Changing a nanobody against a Fido domain-containing protein

The binder covers a largely helical surface of a Fido domain-containing protein from Agaricomycetidae, where exposed phenylalanine, histidine and tyrosine rings lie among glutamates and lysines. The binder is a nanobody, with three loops (CDR1 to CDR3) on a supporting framework. Every structure and every shift in binding here comes from computation, not measurement.

Target sequence, possibly one domain of the protein: MAAHAPRLARLFSPTFARAINAQIVYPATSQVINPNELEFALAKPLHKAHYQLESSAADLAASLSYGIIKGHPFLDGNKRTAFFLANEYVRAQGLPGLADGGKVGCP

Starting nanobody: QVQLQESGGGLVQPGGSLRLSCAASGSVSSIISMGWYRQAPGKQRELVAAINRSGNTDYADSVKGRFTISRDNAKNTVYLQMNSLKPEDTAVYYCTAFLSTGYPLYWGQGTQVTVSS

Here is the predicted structure of the unmutated complex.
Amino acid sequence: MAAHAPRLARLFSPTFARAINAQIVYPATSQVINPNELEFALAKPLHKAHYQLESSAADLAASLSYGIIKGHPFLDGNKRTAFFLANEYVRAQGLPGLADGGKVGCP
Amino acid sequence: QVQLQESGGGLVQPGGSLRLSCAASGSVSSIISMGWYRQAPGKQRELVAAINRSGNTDYADSVKGRFTISRDNAKNTVYLQMNSLKPEDTAVYYCTAFLSTGYPLYWGQGTQVTVSS
Repeated sequence: MAAHAPRLARLFSPTFARAINAQIVYPATSQVINPNELEFALAKPLHKAHYQLESSAADLAASLSYGIIKGHPFLDGNKRTAFFLANEYVRAQGLPGLADGGKVGCP
Repeated sequence: QVQLQESGGGLVQPGGSLRLSCAASGSVSSIISMGWYRQAPGKQRELVAAINRSGNTDYADSVKGRFTISRDNAKNTVYLQMNSLKPEDTAVYYCTAFLSTGYPLYWGQGTQVTVSS
């Protein structure tokens, strides 16, 4: 759904992914060593959702985690960050309408 | 705004090879990655291959080992080398470009690839 995709893109932005990695590697400093790989990995599930309509939330989450692990965008914590983001993606998809706000628009 | 011009499609025998090209123009500095989707008659579109500005690639399982995507950054052009072609590869192939987070892909007009005896 189109409204879902823009909203999820905001939730799984490079800014959000960097914040998660920073928490995961603390007290070490979070560092993005391959920013193009980070953007590439974060876009993959969104494009799959838009253009390969048979994809499940689990398939999209797997695509996200694989992209981060393969692309190795961070100095450290790539697997843990990938797992966290994939789980948050599944949780976001499993909460239809993000219920109590009624704020998830269908485009 | 990005415009995409595909070329290189055609008819080829099984086991043969074909090379697709896609030149990007317009706001090319905003392109994060380029790639190829394909759509066979009666089927949904599927990602074939993508390549980002750093040269890292992603491939559909069905084409790994047979297709290679590459990029000429100076010309803002991507290539899809298709080897060991099978009838199942018959489709319209679309060049795509991904710009800034949150936007849909830009799409070319498509080029027909037909693999037939």

Residues are numbered sequentially along each chain, not by an antibody scheme. Initially, the binder's CDR1 meets target Glu39 and Phe40, while CDR2 meets Glu37, Phe40, Lys44 and Lys70. CDR3 and the framework cover target Ala43, His47 and Tyr51. Each variant is made from, and compared with, the parent sequence, meaning the best design so far. All changes are in the binder.

Variant 1. For p.Ser54Asn, predicted binding to the target is higher. In CDR2, Ser54 only grazes target Glu37, whereas asparagine forms a hydrogen bond with it. The longer side chain probably brings a donor within reach of the carboxylate. This variant becomes the parent sequence.

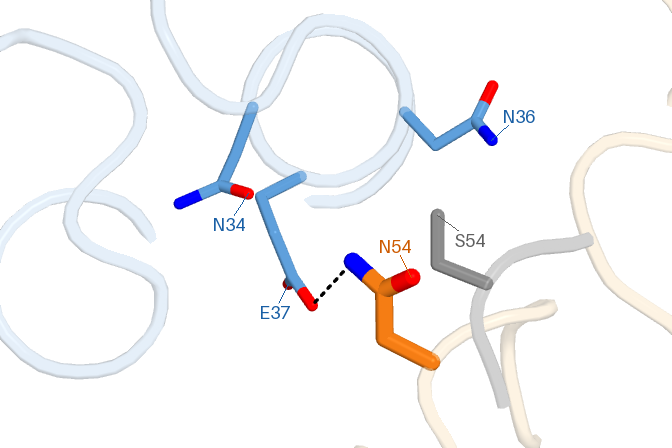
The p.Ser54Asn site, with the old side chain gray, the new one orange, and target Asn34, Asn36 and Glu37 blue. In every panel, a dashed line is a polar contact in that particular model; a bond that most other predictions lack is treated as absent in the text.

Variant 2. Under p.Ile32Val, p.Phe98Ile and p.Tyr103Trp, the interface is expected to become much weaker. In the parent sequence, Phe98 of CDR3 rests against target Ala43 and His47, while Ile32 and Tyr103 make only glancing contacts. The variant cannot be placed reliably, so its contacts are unknown. Losing the Phe98 ring is a plausible cause.

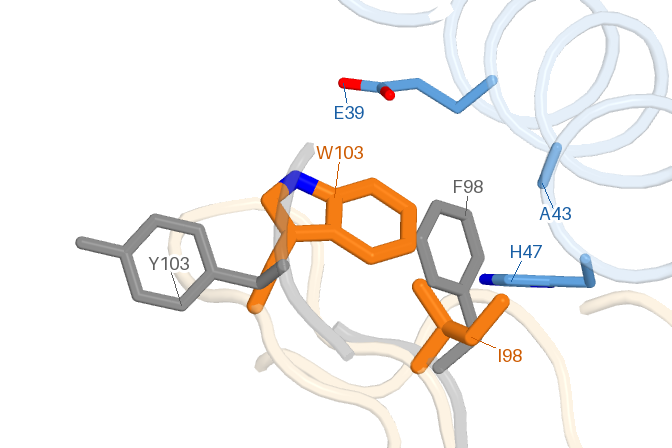
The p.Tyr103Trp and p.Phe98Ile changes, laid onto the parent's pose beside target Glu39, Ala43 and His47.

Variant 3. The p.Tyr103Trp and p.Pro104Gln changes greatly hurt predicted binding, leaving no dependable pose. The original CDR3 residues merely brush target His47 and Tyr51, respectively, so the contacts do not explain the loss.

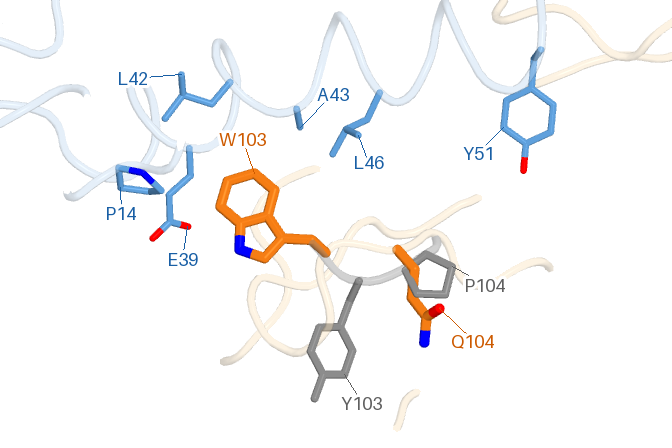
The p.Tyr103Trp and p.Pro104Gln changes, with target Pro14, Leu42, Leu46 and Tyr51.

Variant 4. Binding is computed for p.Ala50Leu, p.Asn52Phe and p.Tyr103His, which together hurt it severely. Binder Ala50 and Asn52 both lie against target Phe40, and Asn52 hydrogen-bonds to target Glu37. Phenylalanine cannot supply that bond, which may help explain why no convincing complex emerges.

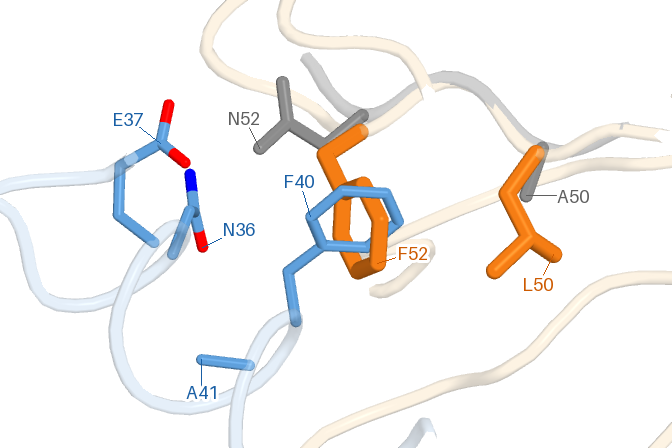
The p.Asn52Phe and p.Ala50Leu changes, laid onto the parent's pose near target Glu37 and Phe40.

Variant 5. It seems from the prediction that p.Asn52Leu, p.Asn54Asp and p.Gly102Tyr, when placed in the parent sequence, are highly unfavorable to binding. Both asparagines donate hydrogen bonds to target Glu37, while Gly102 skims target Leu46. The new pose is uncertain, but leucine offers no side-chain donor and aspartate may repel the glutamate.

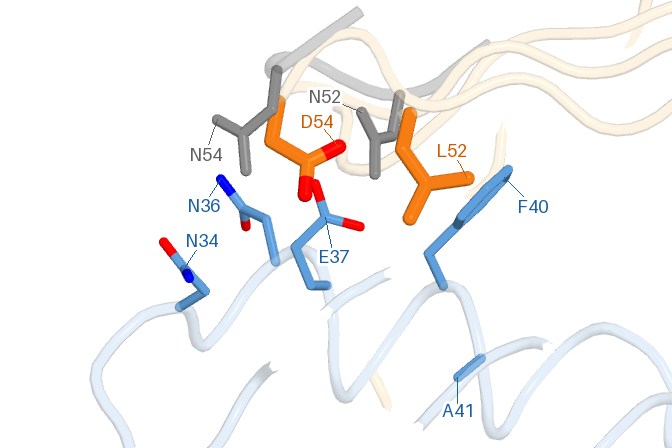
The p.Asn52Leu and p.Asn54Asp changes, laid onto the parent's pose near target Asn36, Glu37 and Phe40.

Variant 6. Our model estimates that p.Asp58Tyr, p.Gly102Ile and p.Tyr103Gln sharply diminish binding, and it finds no reliable placement. Tyrosine cannot keep the salt bridge from binder Asp58 to target Lys44. The two CDR3 positions have little contact to lose, although replacing glycine could restrict the loop.

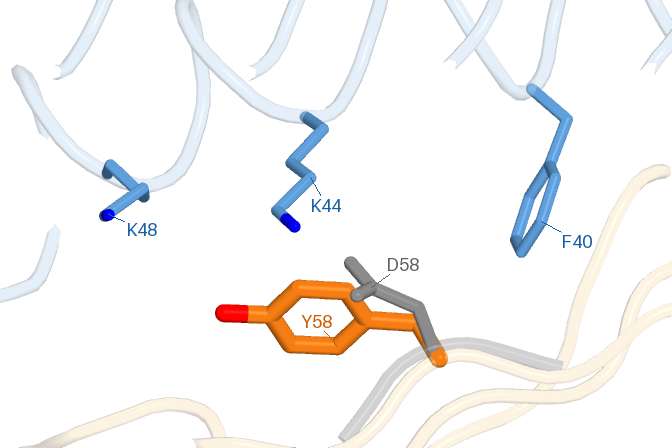
The p.Asp58Tyr change, laid onto the parent's pose beside target Phe40, Lys44 and Lys48.

Variant 7. For p.Ser33Asp, p.Asn56Ser and p.Pro104Gln, predicted binding is higher. In CDR1, Asp33 keeps serine's contact with target Phe40 and adds packing and a hydrogen bond with target His47. In CDR2, Ser56 preserves the bond to target Glu37 while its packing shifts to Phe40. Gln104 makes no consistent contact.

Elsewhere, binder Tyr37 and Asn54 gain hydrogen bonds to target His47 and Asn36, respectively, while some contacts disappear, including a bond from binder Gln44 to the target Leu53 backbone. The added bonds may drive the gain, but no single change can be credited. All three enter the parent sequence.

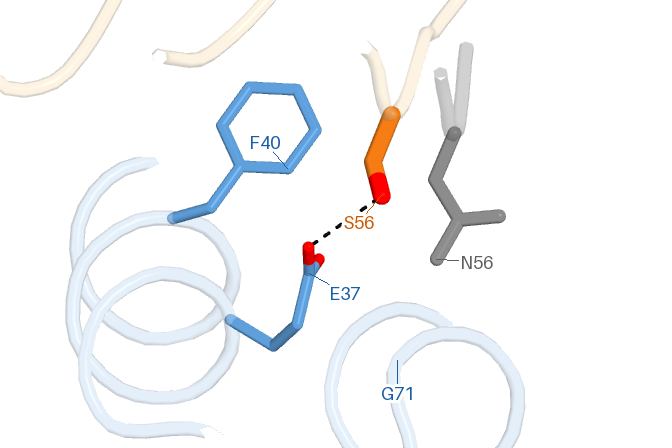
The p.Asn56Ser change, with target Glu37, Phe40 and Gly71.

Variant 8. Under p.Ile32Val, p.Asp33Gln and p.Asn54Gly, the modelled interface becomes far weaker, with no trustworthy pose. Glycine removes the amide that bonds to target Asn36 and Glu37, and glutamine may fit target His47 less well than aspartate does. Valine shortens the side chain facing target Glu39.

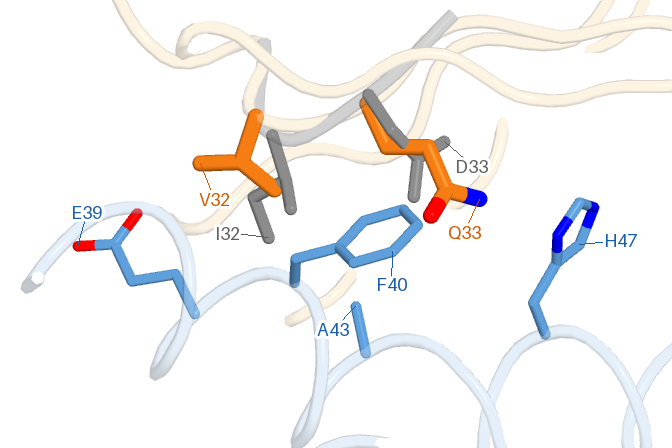
The p.Asp33Gln and p.Ile32Val changes, with target Glu39, Phe40 and His47.

Variant 9. The p.Asp33Ser, p.Ser56Glu and p.Asp58Glu changes badly hurt predicted binding. The new contacts are unresolved, but restoring Ser33 probably gives up the bond to target His47. Glu56 would also put negative charge where serine bonds to target Glu37, whereas Glu58 retains the charge that pairs with target Lys44.

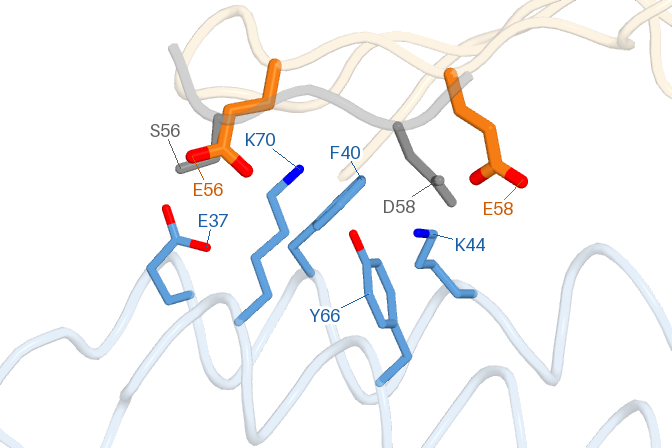
The p.Asp58Glu and p.Ser56Glu changes, with target Glu37, Lys44 and Lys70.

Variant 10. Binding is modelled for p.Asp33Trp, p.Arg53Gln and p.Tyr103Ser, which hurt it greatly and leave the pose unsettled. Tryptophan may crowd the space that Asp33 occupies by target Phe40 and His47. Serine removes a ring that now rests on target Ala9 and Leu46, while Arg53 has only a marginal contact with target Asn36 to lose.

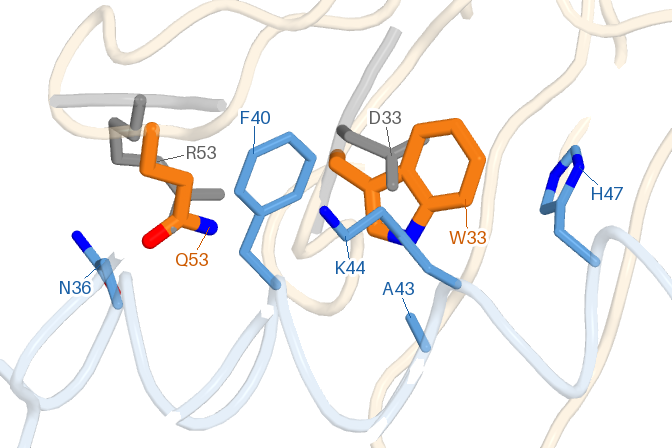
The p.Asp33Trp and p.Arg53Gln changes, with target Asn36, Phe40 and His47.

Variant 11. It seems that p.Asn52Asp, p.Arg53Pro and p.Asn54Thr are very unfavorable to predicted binding. No clear pose remains once both asparagines that bond to target Glu37 are replaced. Aspartate may repel that residue, and proline could distort CDR2.

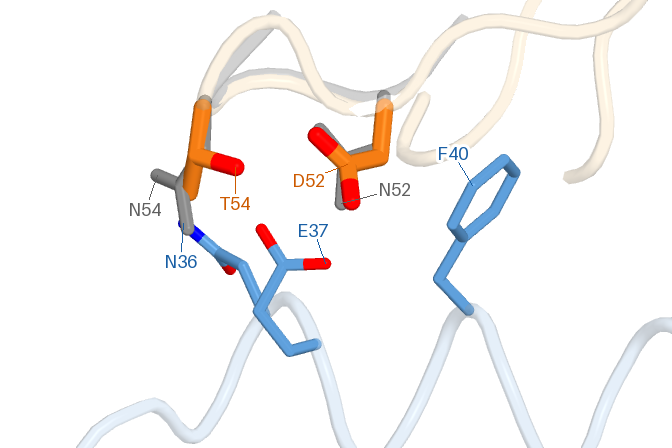
The p.Asn52Asp and p.Asn54Thr changes, laid onto the parent's pose near target Asn36, Glu37 and Phe40.

Variant 12. Our model estimates that p.Phe98Ile alone greatly diminishes binding. Binder Phe98 spans target Ala43, Leu46 and His47, and with isoleucine no dependable complex is found. A shorter, branched side chain apparently cannot replace the broad ring, even though both are hydrophobic. This change could also account for variant 2.

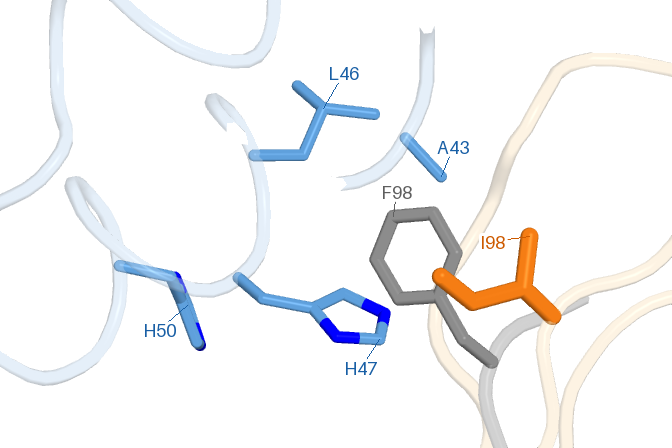
The p.Phe98Ile change, with target Ala43, Leu46, His47 and His50.

Variant 13. For p.Ala50Ile and p.Tyr103Trp, computed binding is higher. Ala50 scarcely reaches target Phe40 in the parent sequence, but isoleucine presses against both Phe40 and His47. Trp103 exchanges tyrosine's contacts with target Ala9 and Leu46 for Arg10, Pro14, Leu42 and Ala43. Both larger residues plausibly bury more surface, and both join the parent sequence. The same tryptophan appears in variants 2 and 3, so a poor combination need not rule out each of its members.

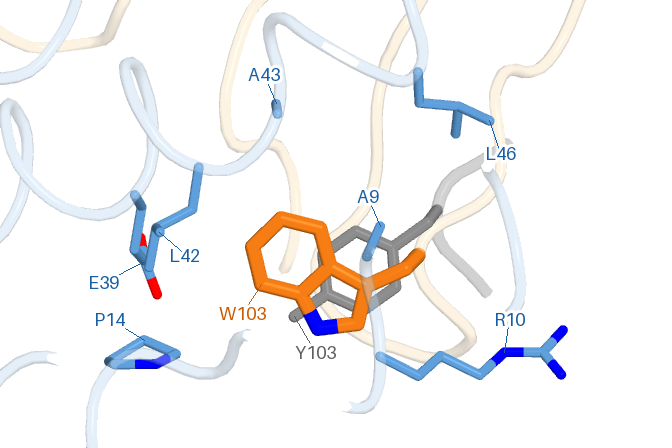
The p.Tyr103Trp change, with target Arg10, Pro14, Leu42 and Ala43.

Variant 14. Under p.Ile32Val, the predicted interface becomes neither clearly stronger nor weaker. Valine lies against target Glu39 as isoleucine does, suggesting that the extra carbon matters little. Binder Asn54 gains a bond to target Asn34, and Trp103 reaches target Glu39, without evident benefit. The parent sequence stays.

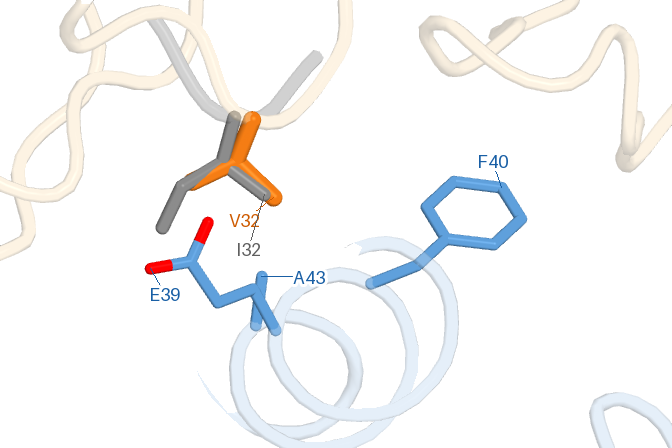
The p.Ile32Val change, with target Glu39, Phe40 and Ala43.

Variant 15. The p.Ile32Val and p.Gly102Asp changes are roughly neutral for predicted binding. Val32 and Trp103 again touch target Glu39. Asp102 loses glycine's backbone hydrogen bond to target Arg10 and finds no lasting partner, so that bond appears dispensable here. Neither change is kept.

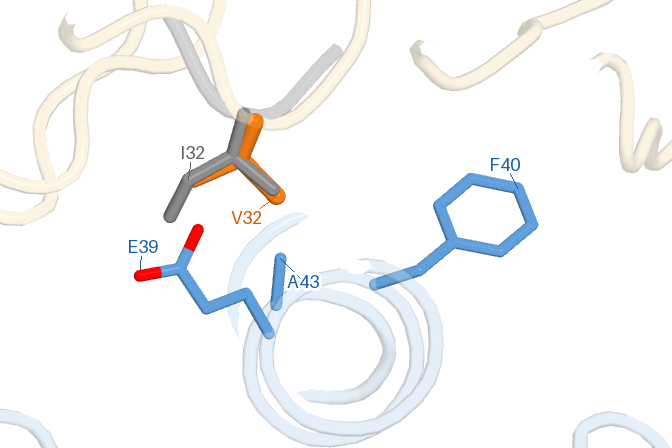
The p.Ile32Val change in this pair, with target Glu39, Phe40 and Ala43.

Variant 16. Binding is computed for p.Leu105Ile, which neither helps nor hurts it appreciably. This CDR3 residue keeps its contact with target His50 and adds His47, but the two similarly sized side chains seem to serve equally well. Leucine remains.

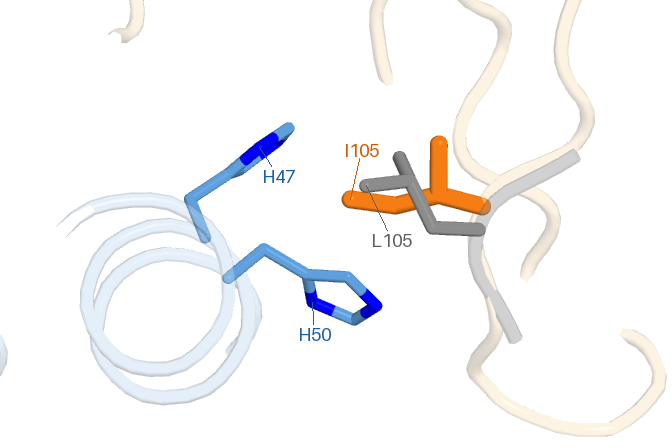
The p.Leu105Ile change, with target His47 and His50.

Variant 17. It seems that p.Asp58Glu, when placed in the parent sequence, is largely inconsequential for predicted binding. Asp58 now forms salt bridges with target Lys44 and Lys70, whereas glutamate keeps only the first. That one bridge may suffice, but the change is not carried forward.

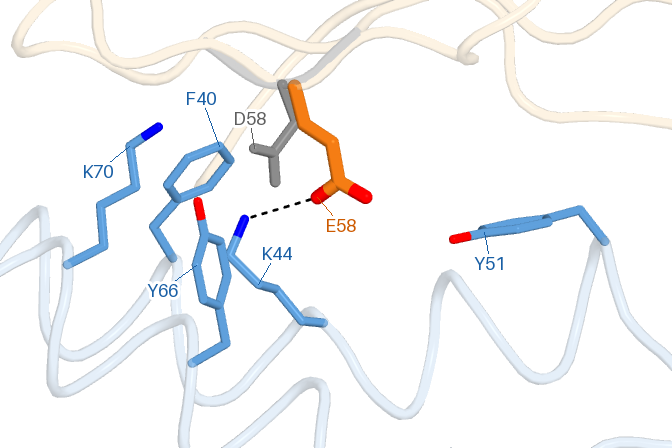
The p.Asp58Glu change, with target Lys44, Tyr66 and Lys70.

Variant 18. Our model estimates that p.Asp33Thr, p.Ile50Thr and p.Leu105Ala strongly diminish binding, leaving the placement uncertain. Binder Asp33 and Ile50 both meet target Phe40 and His47, while Leu105 covers target His50. Removing the carboxylate and shrinking two hydrophobic side chains probably strips too much contact from these rings.

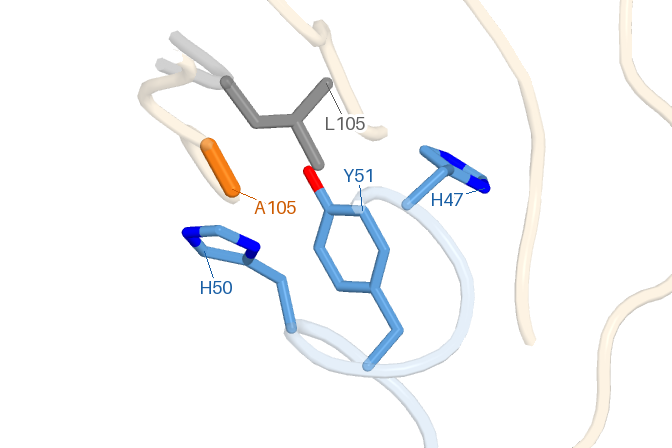
The p.Leu105Ala change, with target His47, His50 and Tyr51.

The best design is variant 13, which is predicted to bind far better than the starting nanobody. It carries p.Ser33Asp, p.Ala50Ile, p.Ser54Asn, p.Asn56Ser, p.Tyr103Trp and p.Pro104Gln.

Final sequence: QVQLQESGGGLVQPGGSLRLSCAASGSVSSIIDMGWYRQAPGKQRELVAIINRNGSTDYADSVKGRFTISRDNAKNTVYLQMNSLKPEDTAVYYCTAFLSTGWQLYWGQGTQVTVSS

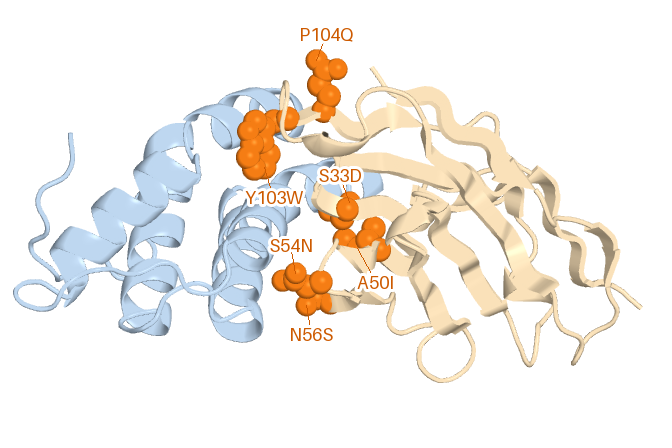
The final complex, with the target pale blue, the binder pale orange and the side chains that differ from the start as orange spheres.

Against this target, the predictions favor broad packing bordered by well-matched polar groups. The clearest single requirement is the ring of binder Phe98 over target Ala43, Leu46 and His47. Binder Ile50 and Trp103, favored as a pair, extend the packing to target Phe40 on one side and Pro14 and Leu42 on the other. The preferred polar residues are Asp33 facing target His47, the neutral donors Asn52, Asn54 and Ser56 around target Glu37, and either acidic residue at binder position 58 facing target Lys44.

Binder positions 32 and 105 tolerate the conservative hydrophobic changes tried, and position 102 accepts aspartate alongside Val32. The predictions argue against giving up the Phe98 ring. More tentatively, since the evidence comes from combined changes, they also disfavor removing donors or adding negative charge near target Glu37, and replacing binder Asp33.